The target is a DUF47 family protein from Thermofilum sp.

Target sequence: MFSVSAENFNVKLRELYNSYIEVLEMGDVEKALETGVKVLEELLTLTRRNVLESIANPNVKEIAVEILLHYEKELSFIKGAREAVRSMPPLYTTTVADRALENLSSCINGLFNFAVGALLVMADVLSYADHQAFS

Starting binder sequence: SKEQDAIDPLILVGLFIKAGYDEETIEKKISKLDDDSQKIIKAALDKYKELRKESDDEKEIFRELAKFVLDQL

The two are predicted to dock like this:
């Protein structure tokens, strides 16, 4: 049960990450921001659903929630930068756009790595527990 | 369950490692947990540092961490 859910989670994570990498390679800053915001939103949703809901101890969960709150705050800031890029002449937006993409990439990479780390842990605990049961 | 008792601290360990938190920040964040949980998390982080000296294979390192924590329980 948990192992099957973890495999679906892994597939969705990799599809999201790959879609973002493809957009970055295109070099279209506005499209990269648009796609990247959607990727980060979905990464946050998947992580809450598959990682936070797996934590039983409320004090442990609170620590994890605080860490994810950082990414939610950064997402809000990036959305603001995206709107500035859409509404201003390109000359005025180059620095804002570049900084927003750097922040977005940092958040996507950080959250992706967090979700992968949690996935590895959960799969390994179940695998080890099954092995012990047969001993 | 023993599995759930391992999952909670290990998720935090994975979080702290992948987010790149320094030891001082980690100690502050876990200080509100019970002593046994703090002990397990700190031991797992120390074990990670030890395993990292011998290997760059993160998948194998996390597998060994899961075994380590389950054996503490």
């Amino acid at each position: 049960m948990f192992s099957v859910s973890a495999e679906n989670f892994n597939v969705k994570l990799r599809e999201l990450y790959n879609s973002y990498i493809e957009v970055l390679e295109m070099g279209d800053v506005e499209k990269a921001l648009e796609t990247g915001v959607k990727v980060l939103e979905e990464l946050l949703t998947l992580t809450r659903r598959n990682v936070l809901e797996s934590i039983a101890n409320p004090n442990v969960k609170e620590i994890a929630v605080e860490i994810l709150l950082h990414y939610e705050k950064e997402l809000s800031f990036i959305k603001g930068a995206r709107e500035a890029v859409r509404s201003m002449p390109p000359l005025y937006t180059t620095t804002v756009a570049d900084r927003a993409l750097e922040n977005l990439s940092s958040c996507i990479n950080g959250l992706f790595n967090f979700a992968v780390g949690a996935l590895l842990v959960m799969a390994d605990v179940l695998s080890y527990a099954d092995h012990q049961a047969f001993s | 369950s023993k599995e759930q008792d391992a999952i909670d601290p290990l998720i935090l360990v994975g979080l702290f490692i992948k987010a790149g938190y320094d030891e001082e920040t980690i100690e502050k964040k876990i200080s509100k947990l019970d002593d046994d949980s703090q002990k397990i998390i700190k031991a797992a982080l120390d074990k990670y540092k030890e395993l990292r000296k011998e290997s760059d294979d993160e998948k194998e390192i996390f597998r060994e961490l899961a075994k380590f924590v389950l054996d503490q329980l």

All structures and binding effects described here are predicted by computation, and none has been measured in a laboratory.

The predicted affinity class for Phe16His, in the binder's first helix, is severely compromised. Phe16 rests against target Ile63 and Ile67, whereas the histidine design cannot be placed reliably on the target. A smaller, more polar ring probably makes a poor partner for two isoleucines. The starting binder remains the template, the best design so far, on which each substitution is made.

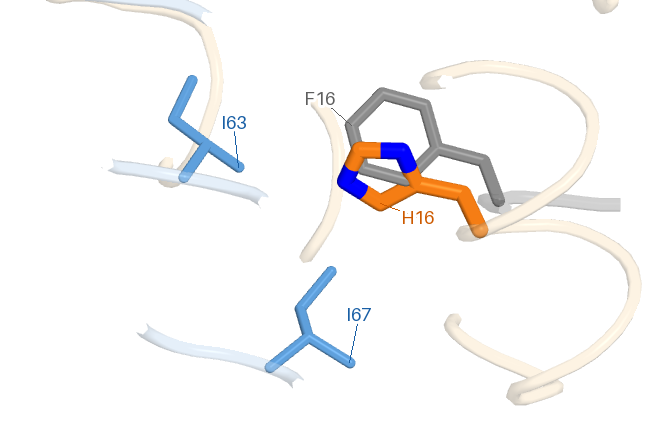
Phe16His beside target Ile63 and Ile67, with the old side chain in gray, the new one in orange and target residues in blue. In every panel, a dashed line is a polar contact in that particular model; the description keeps to bonds found in a majority of the models.

With Leu33Met, the modelled affinity of the binder for the target falls sharply. From a binder loop, Leu33 reaches target Asn59, Val60 and Ile63, while methionine keeps only Ile63. A new salt bridge from binder Lys29 to target Glu66 does not compensate. Branched leucine seems to fill this patch better than a flexible, unbranched chain.

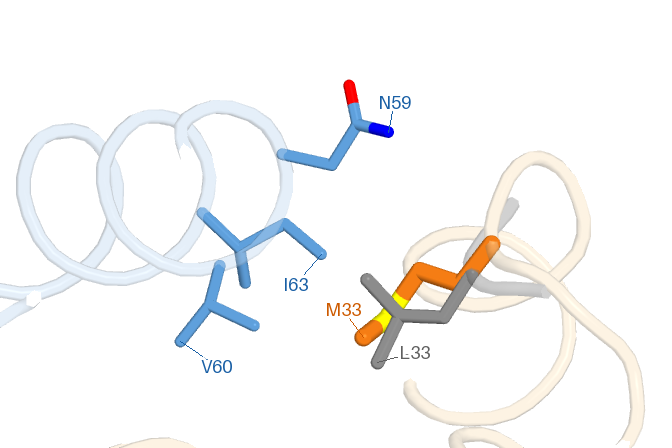
Leu33Met with target Asn59, Val60 and Ile63.

Following Glu3Pro + Ile7Leu + Ala66Thr, the target is expected to be bound better than by the template. In the first helix, binder position 3 keeps target Ala129 but loses Val125, and position 7 moves from target Val125 to Met122. In the fourth helix, Thr66 meets target Asp124 as alanine did. Binder Ile11 also gains target Phe114. Hydrophobic packing may improve, but no single substitution can take the credit. All three enter the template.

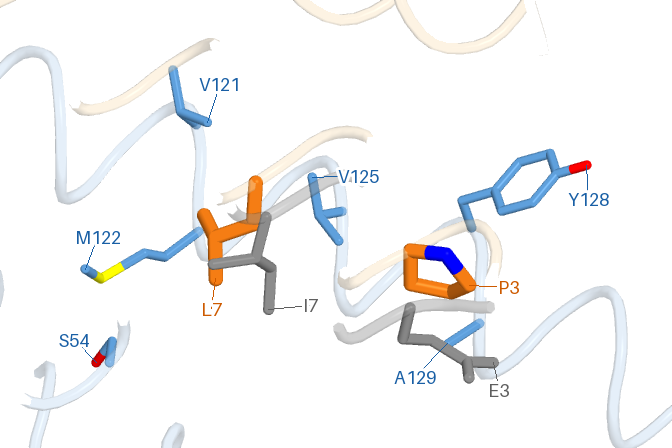
Ile7Leu and Glu3Pro near target Met122, Val125 and Ala129.

The computed affinity class for Leu15Tyr is heavily compromised. Leu15, in the binder's first helix, sits among target Ala64, Ile67 and Phe114. Tyrosine loses Ala64, and nearby binder Ile11 trades target Val51 and Phe114 for Ala118 and Met122. This suggests that the large ring displaces the helix.

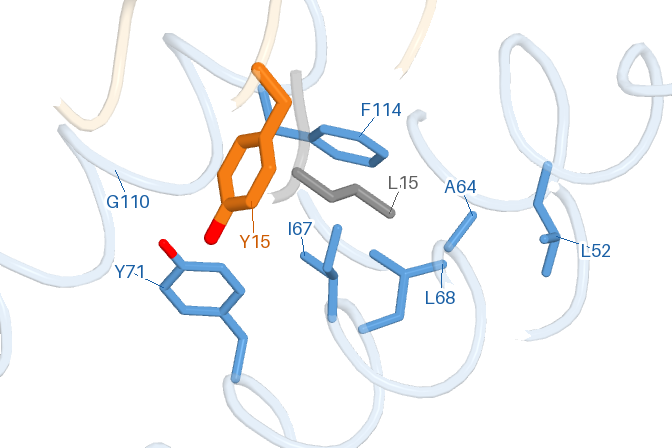
Leu15Tyr among target residues including Ala64, Ile67 and Phe114.

With Leu12Ser, predicted affinity drops steeply. Binder Leu12 extends from the first helix to target Val60, Ile63 and Ala64; with serine, no dependable bound arrangement emerges. A short, polar side chain presumably leaves this nonpolar patch poorly covered.

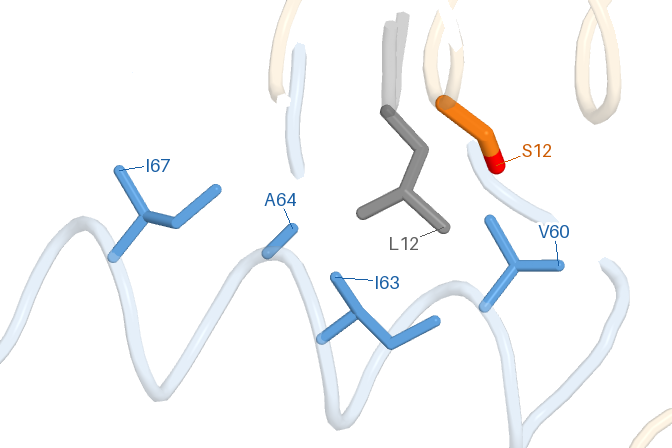
Leu12Ser facing target Val60, Ile63, Ala64 and Ile67.

Following Pro9Leu, the target is predicted to be bound more tightly than by the template. Binder Pro9 has no consistent target contact, and leucine only grazes target Val60, so contacts explain little. Proline lacks the backbone NH used in helical hydrogen bonds, and replacing it may steady the first helix. Leu9 is carried forward.

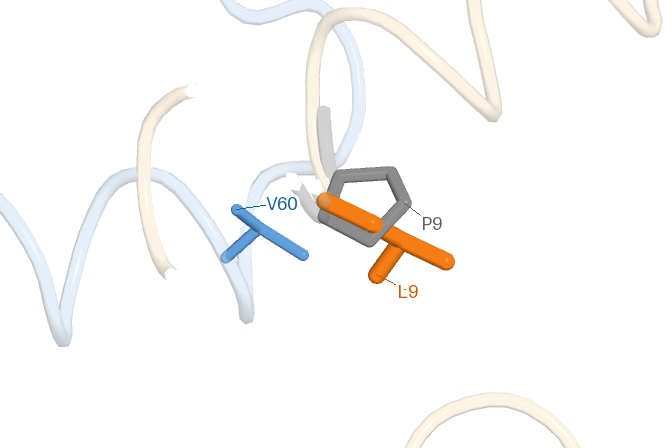
Pro9Leu next to target Val60.

For Leu15Met, the modelled affinity class is compromised. Methionine retains leucine's partners, target Ala64, Ile67 and Phe114, and adds Leu68. Reaching more residues need not mean a better fit: the longer chain may crowd the site or pay a price for losing its flexibility.

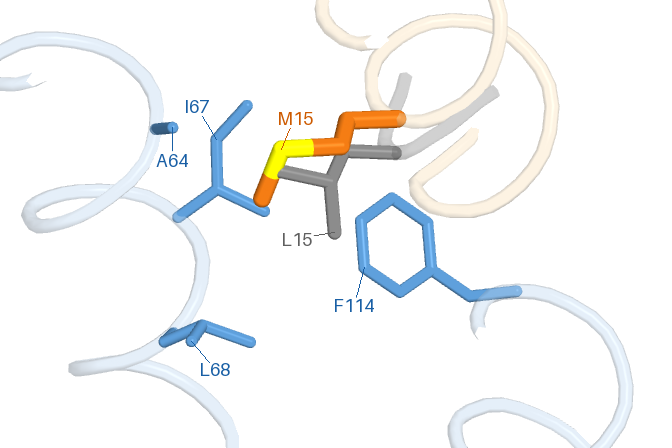
Leu15Met with target Ala64, Ile67, Leu68 and Phe114.

With Leu15Ala, the computed affinity for the target rises. Alanine keeps only target Phe114, but contacts shift along the helix. Binder Leu7 gains target Val125, binder Lys18 gains target Val116, and binder Ile11 exchanges target Val51 and Phe114 for Met122. Given the tyrosine and methionine results, a small residue here probably lets the whole helix settle more favorably. Ala15 joins the template.

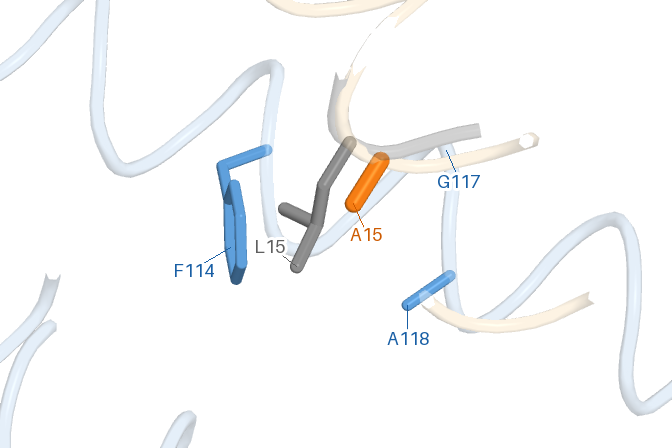
Leu15Ala near target Phe114, Gly117 and Ala118, with the old binder superimposed on the new pose.

Following Ile11Tyr, the target is expected to be bound worse than by the template. Binder Ile11 lies against target Ile55 and Met122 in the middle of the first helix. Tyrosine keeps both and adds Ala118, but its bulk and hydroxyl group may be awkward in this nonpolar space.

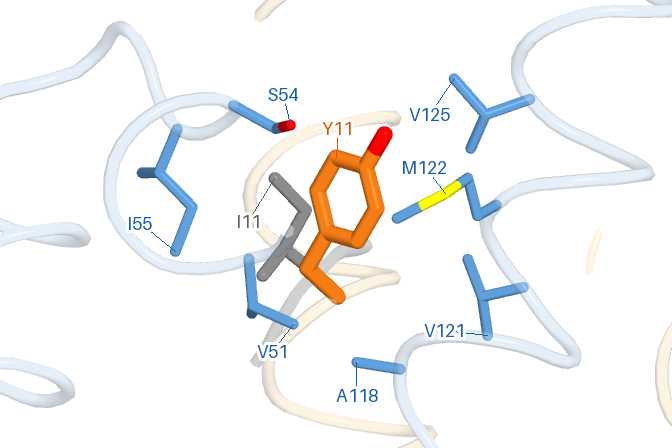
Ile11Tyr among target residues including Ile55, Ala118 and Met122.

The predicted affinity class for Leu12His + Ala15Trp + Tyr21Trp is greatly compromised. In the template, Leu12 covers target Val60 and Ile63, Ala15 meets target Phe114, and loop residue Tyr21 brushes target Ile67. The new design yields no trustworthy complex. Polarity at 12 and bulk at 15 both echo earlier losses, though their effects cannot be separated here.

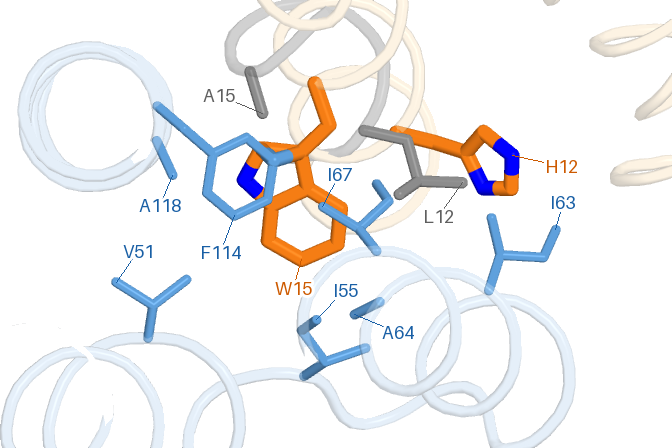
Ala15Trp and Leu12His near target Ile55, Ile63, Ile67 and Phe114.

With Leu9Val, modelled affinity stays about where it was. The marginal contact with target Val60 disappears at little apparent cost, supporting the idea that removing proline matters more than touching the target here. The template keeps Leu9.

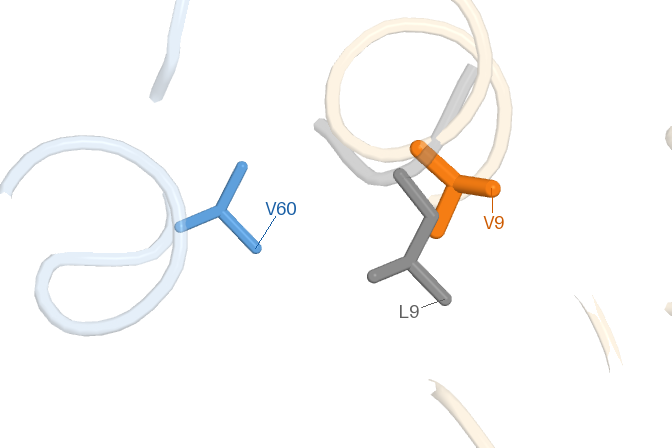
Leu9Val beside target Val60.

Following Phe16Tyr, the target is predicted to be held more weakly than by the template. Both rings only skim target Ile63 and Ile67, but binder Lys18 loses target Val116 and binder Ala19 loses target Phe114. As with histidine, added polarity appears unwelcome, perhaps because it disturbs how this end of the helix sits.

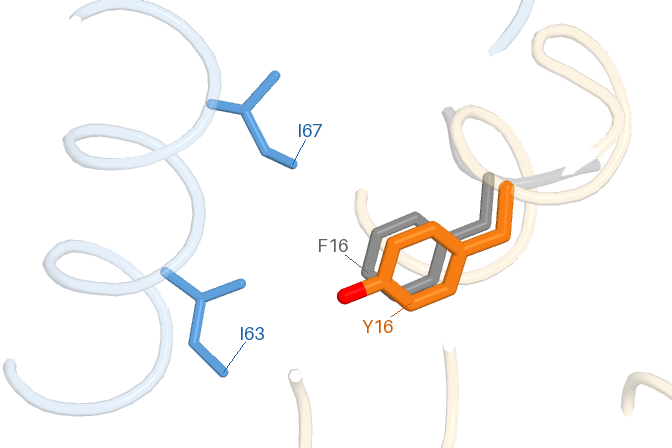
Phe16Tyr with target Ile63 and Ile67.

The computed affinity class for Ile11Val + Glu58Ile + Arg63Lys is essentially unaltered. Valine preserves the contacts with target Ile55 and Met122. In the binder's fourth helix, position 58 gives up a faint contact with target Leu120, while Lys63 keeps the backbone hydrogen bond to target Asp124 and also leans against that residue. The main contacts survive, although opposing effects could cancel. None of the three is retained.

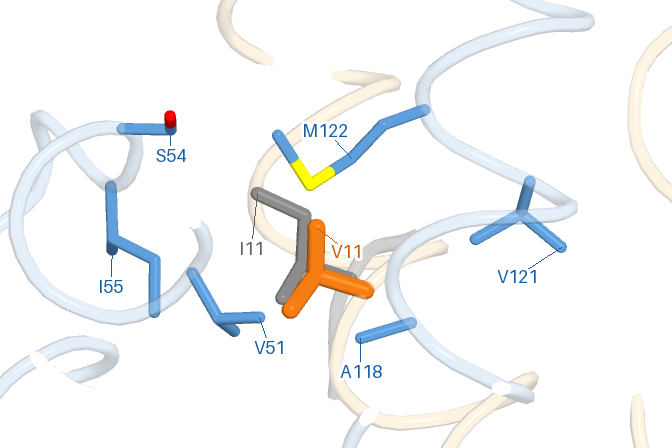
Ile11Val among target residues including Val51, Ile55 and Met122.

With Ala19Arg, expected affinity remains roughly level. Late in the first helix, arginine keeps alanine's contact with target Phe114, reaches Gly110 and forms a hydrogen bond to Tyr71, while binder Lys18 loses target Val116. The cost of ordering a long, charged chain may offset the gains. The template keeps Ala19.

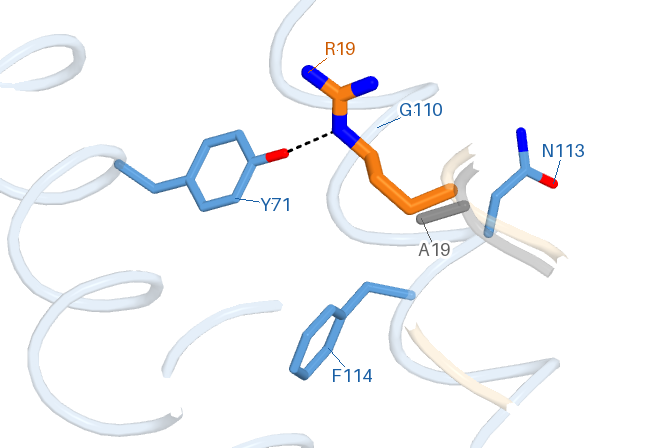
Ala19Arg with target Tyr71, Gly110, Asn113 and Phe114.

Following Thr66Lys, the target is predicted to be bound about as well as by the template. Binder Thr66 touches target Asp124 and Val125. Lysine forms a salt bridge with Asp124 and lies against target Val121, hydrogen bonding to its backbone. However, binder Arg63 loses its bond to Asp124, and binder Leu70 loses target Tyr128. The exchange looks even, and Thr66 stays.

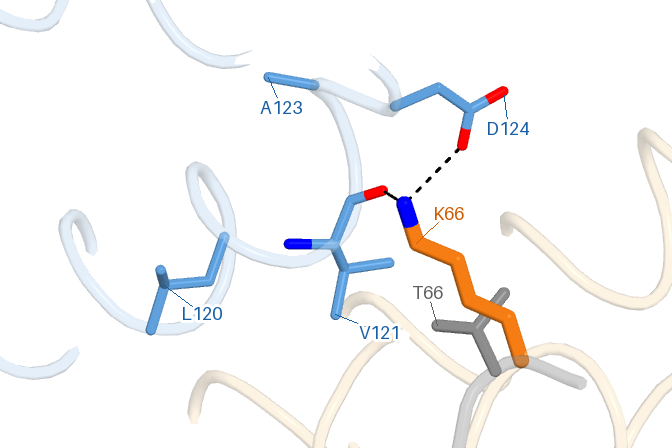
Thr66Lys near target Val121 and Asp124, with the old binder superimposed on the new pose.

For Lys18Asp, the modelled affinity class is effectively unaltered. Binder Lys18 lies along target Asn113, Val116 and Gly117. Aspartate instead meets target Gly110 and Phe114 and forms a hydrogen bond with Tyr71. Either charge finds partners, suggesting that this first-helix position requires neither in particular. The template keeps Lys18.

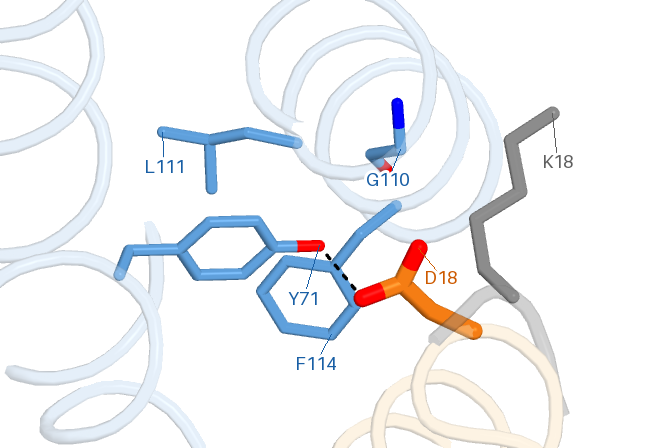
Lys18Asp near target Tyr71, Gly110 and Phe114, with the old binder overlaid on the new pose.

With Asp8Phe + Leu10Ala + Phe62Tyr, predicted affinity falls a long way, and the binder's placement becomes uncertain. In the template, Asp8 forms hydrogen bonds to the backbone of target loop residues Ala56 and Asn57, which a phenylalanine side chain cannot do. Binder Leu10 covers target Val121, and binder Phe62 covers target Leu120 and Val121. Lost hydrogen bonds, reduced packing and an added hydroxyl could each contribute. The set is not carried forward.

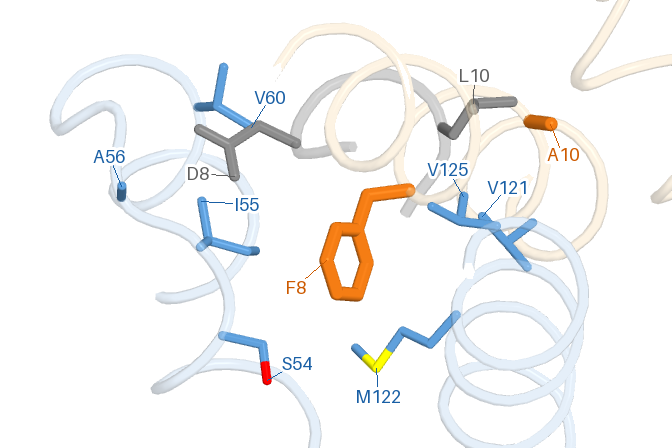
Asp8Phe and Leu10Ala near target Ile55, Ala56, Val60 and Val121, with the variant overlaid on the template's pose.

The best design overall carries Glu3Pro + Ile7Leu + Pro9Leu + Leu15Ala + Ala66Thr. It is predicted to bind far better than the starting binder, and its interface is modelled with confidence.

Final binder sequence: SKPQDALDLLILVGAFIKAGYDEETIEKKISKLDDDSQKIIKAALDKYKELRKESDDEKEIFRELTKFVLDQL

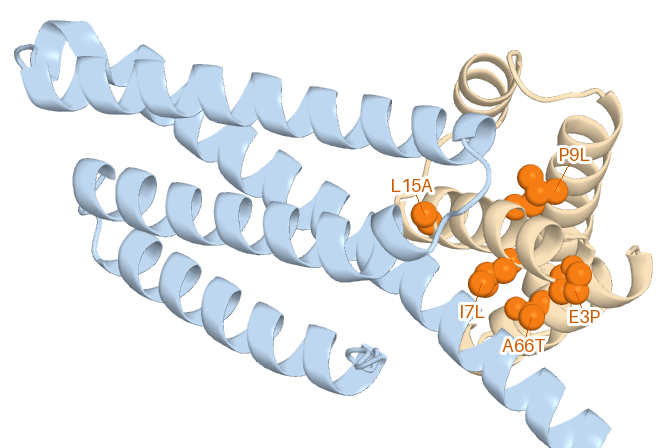
The whole final complex, with the target in pale blue, the binder in pale orange and side chains that differ from the start as orange spheres.

The predictions favor a binder whose first helix lays moderately sized nonpolar side chains along the target: Leu7 on target Met122 and Val125, Ile11 on target Ile55 and Met122, and Leu12 on target Val60 and Ile63. They prefer small alanine at binder position 15, opposite target Phe114, along with leucine or valine at 9, phenylalanine at 16 and leucine at 33.

Around this core, binder Gln4 and Asp8 form hydrogen bonds to the target backbone, binder Lys32 pairs with target Glu62 and Glu66, and binder Leu10 and Phe62 cover target Val121. The fourth helix also engages target Asp124 and Tyr128. The individual worth of these contacts is not established, while binder positions 18, 19 and 66 accept the charged replacements tried without a predicted gain. The models argue against proline at 9, tyrosine at 11, bulk at 15, added polarity at 12 or 16, and methionine at 33.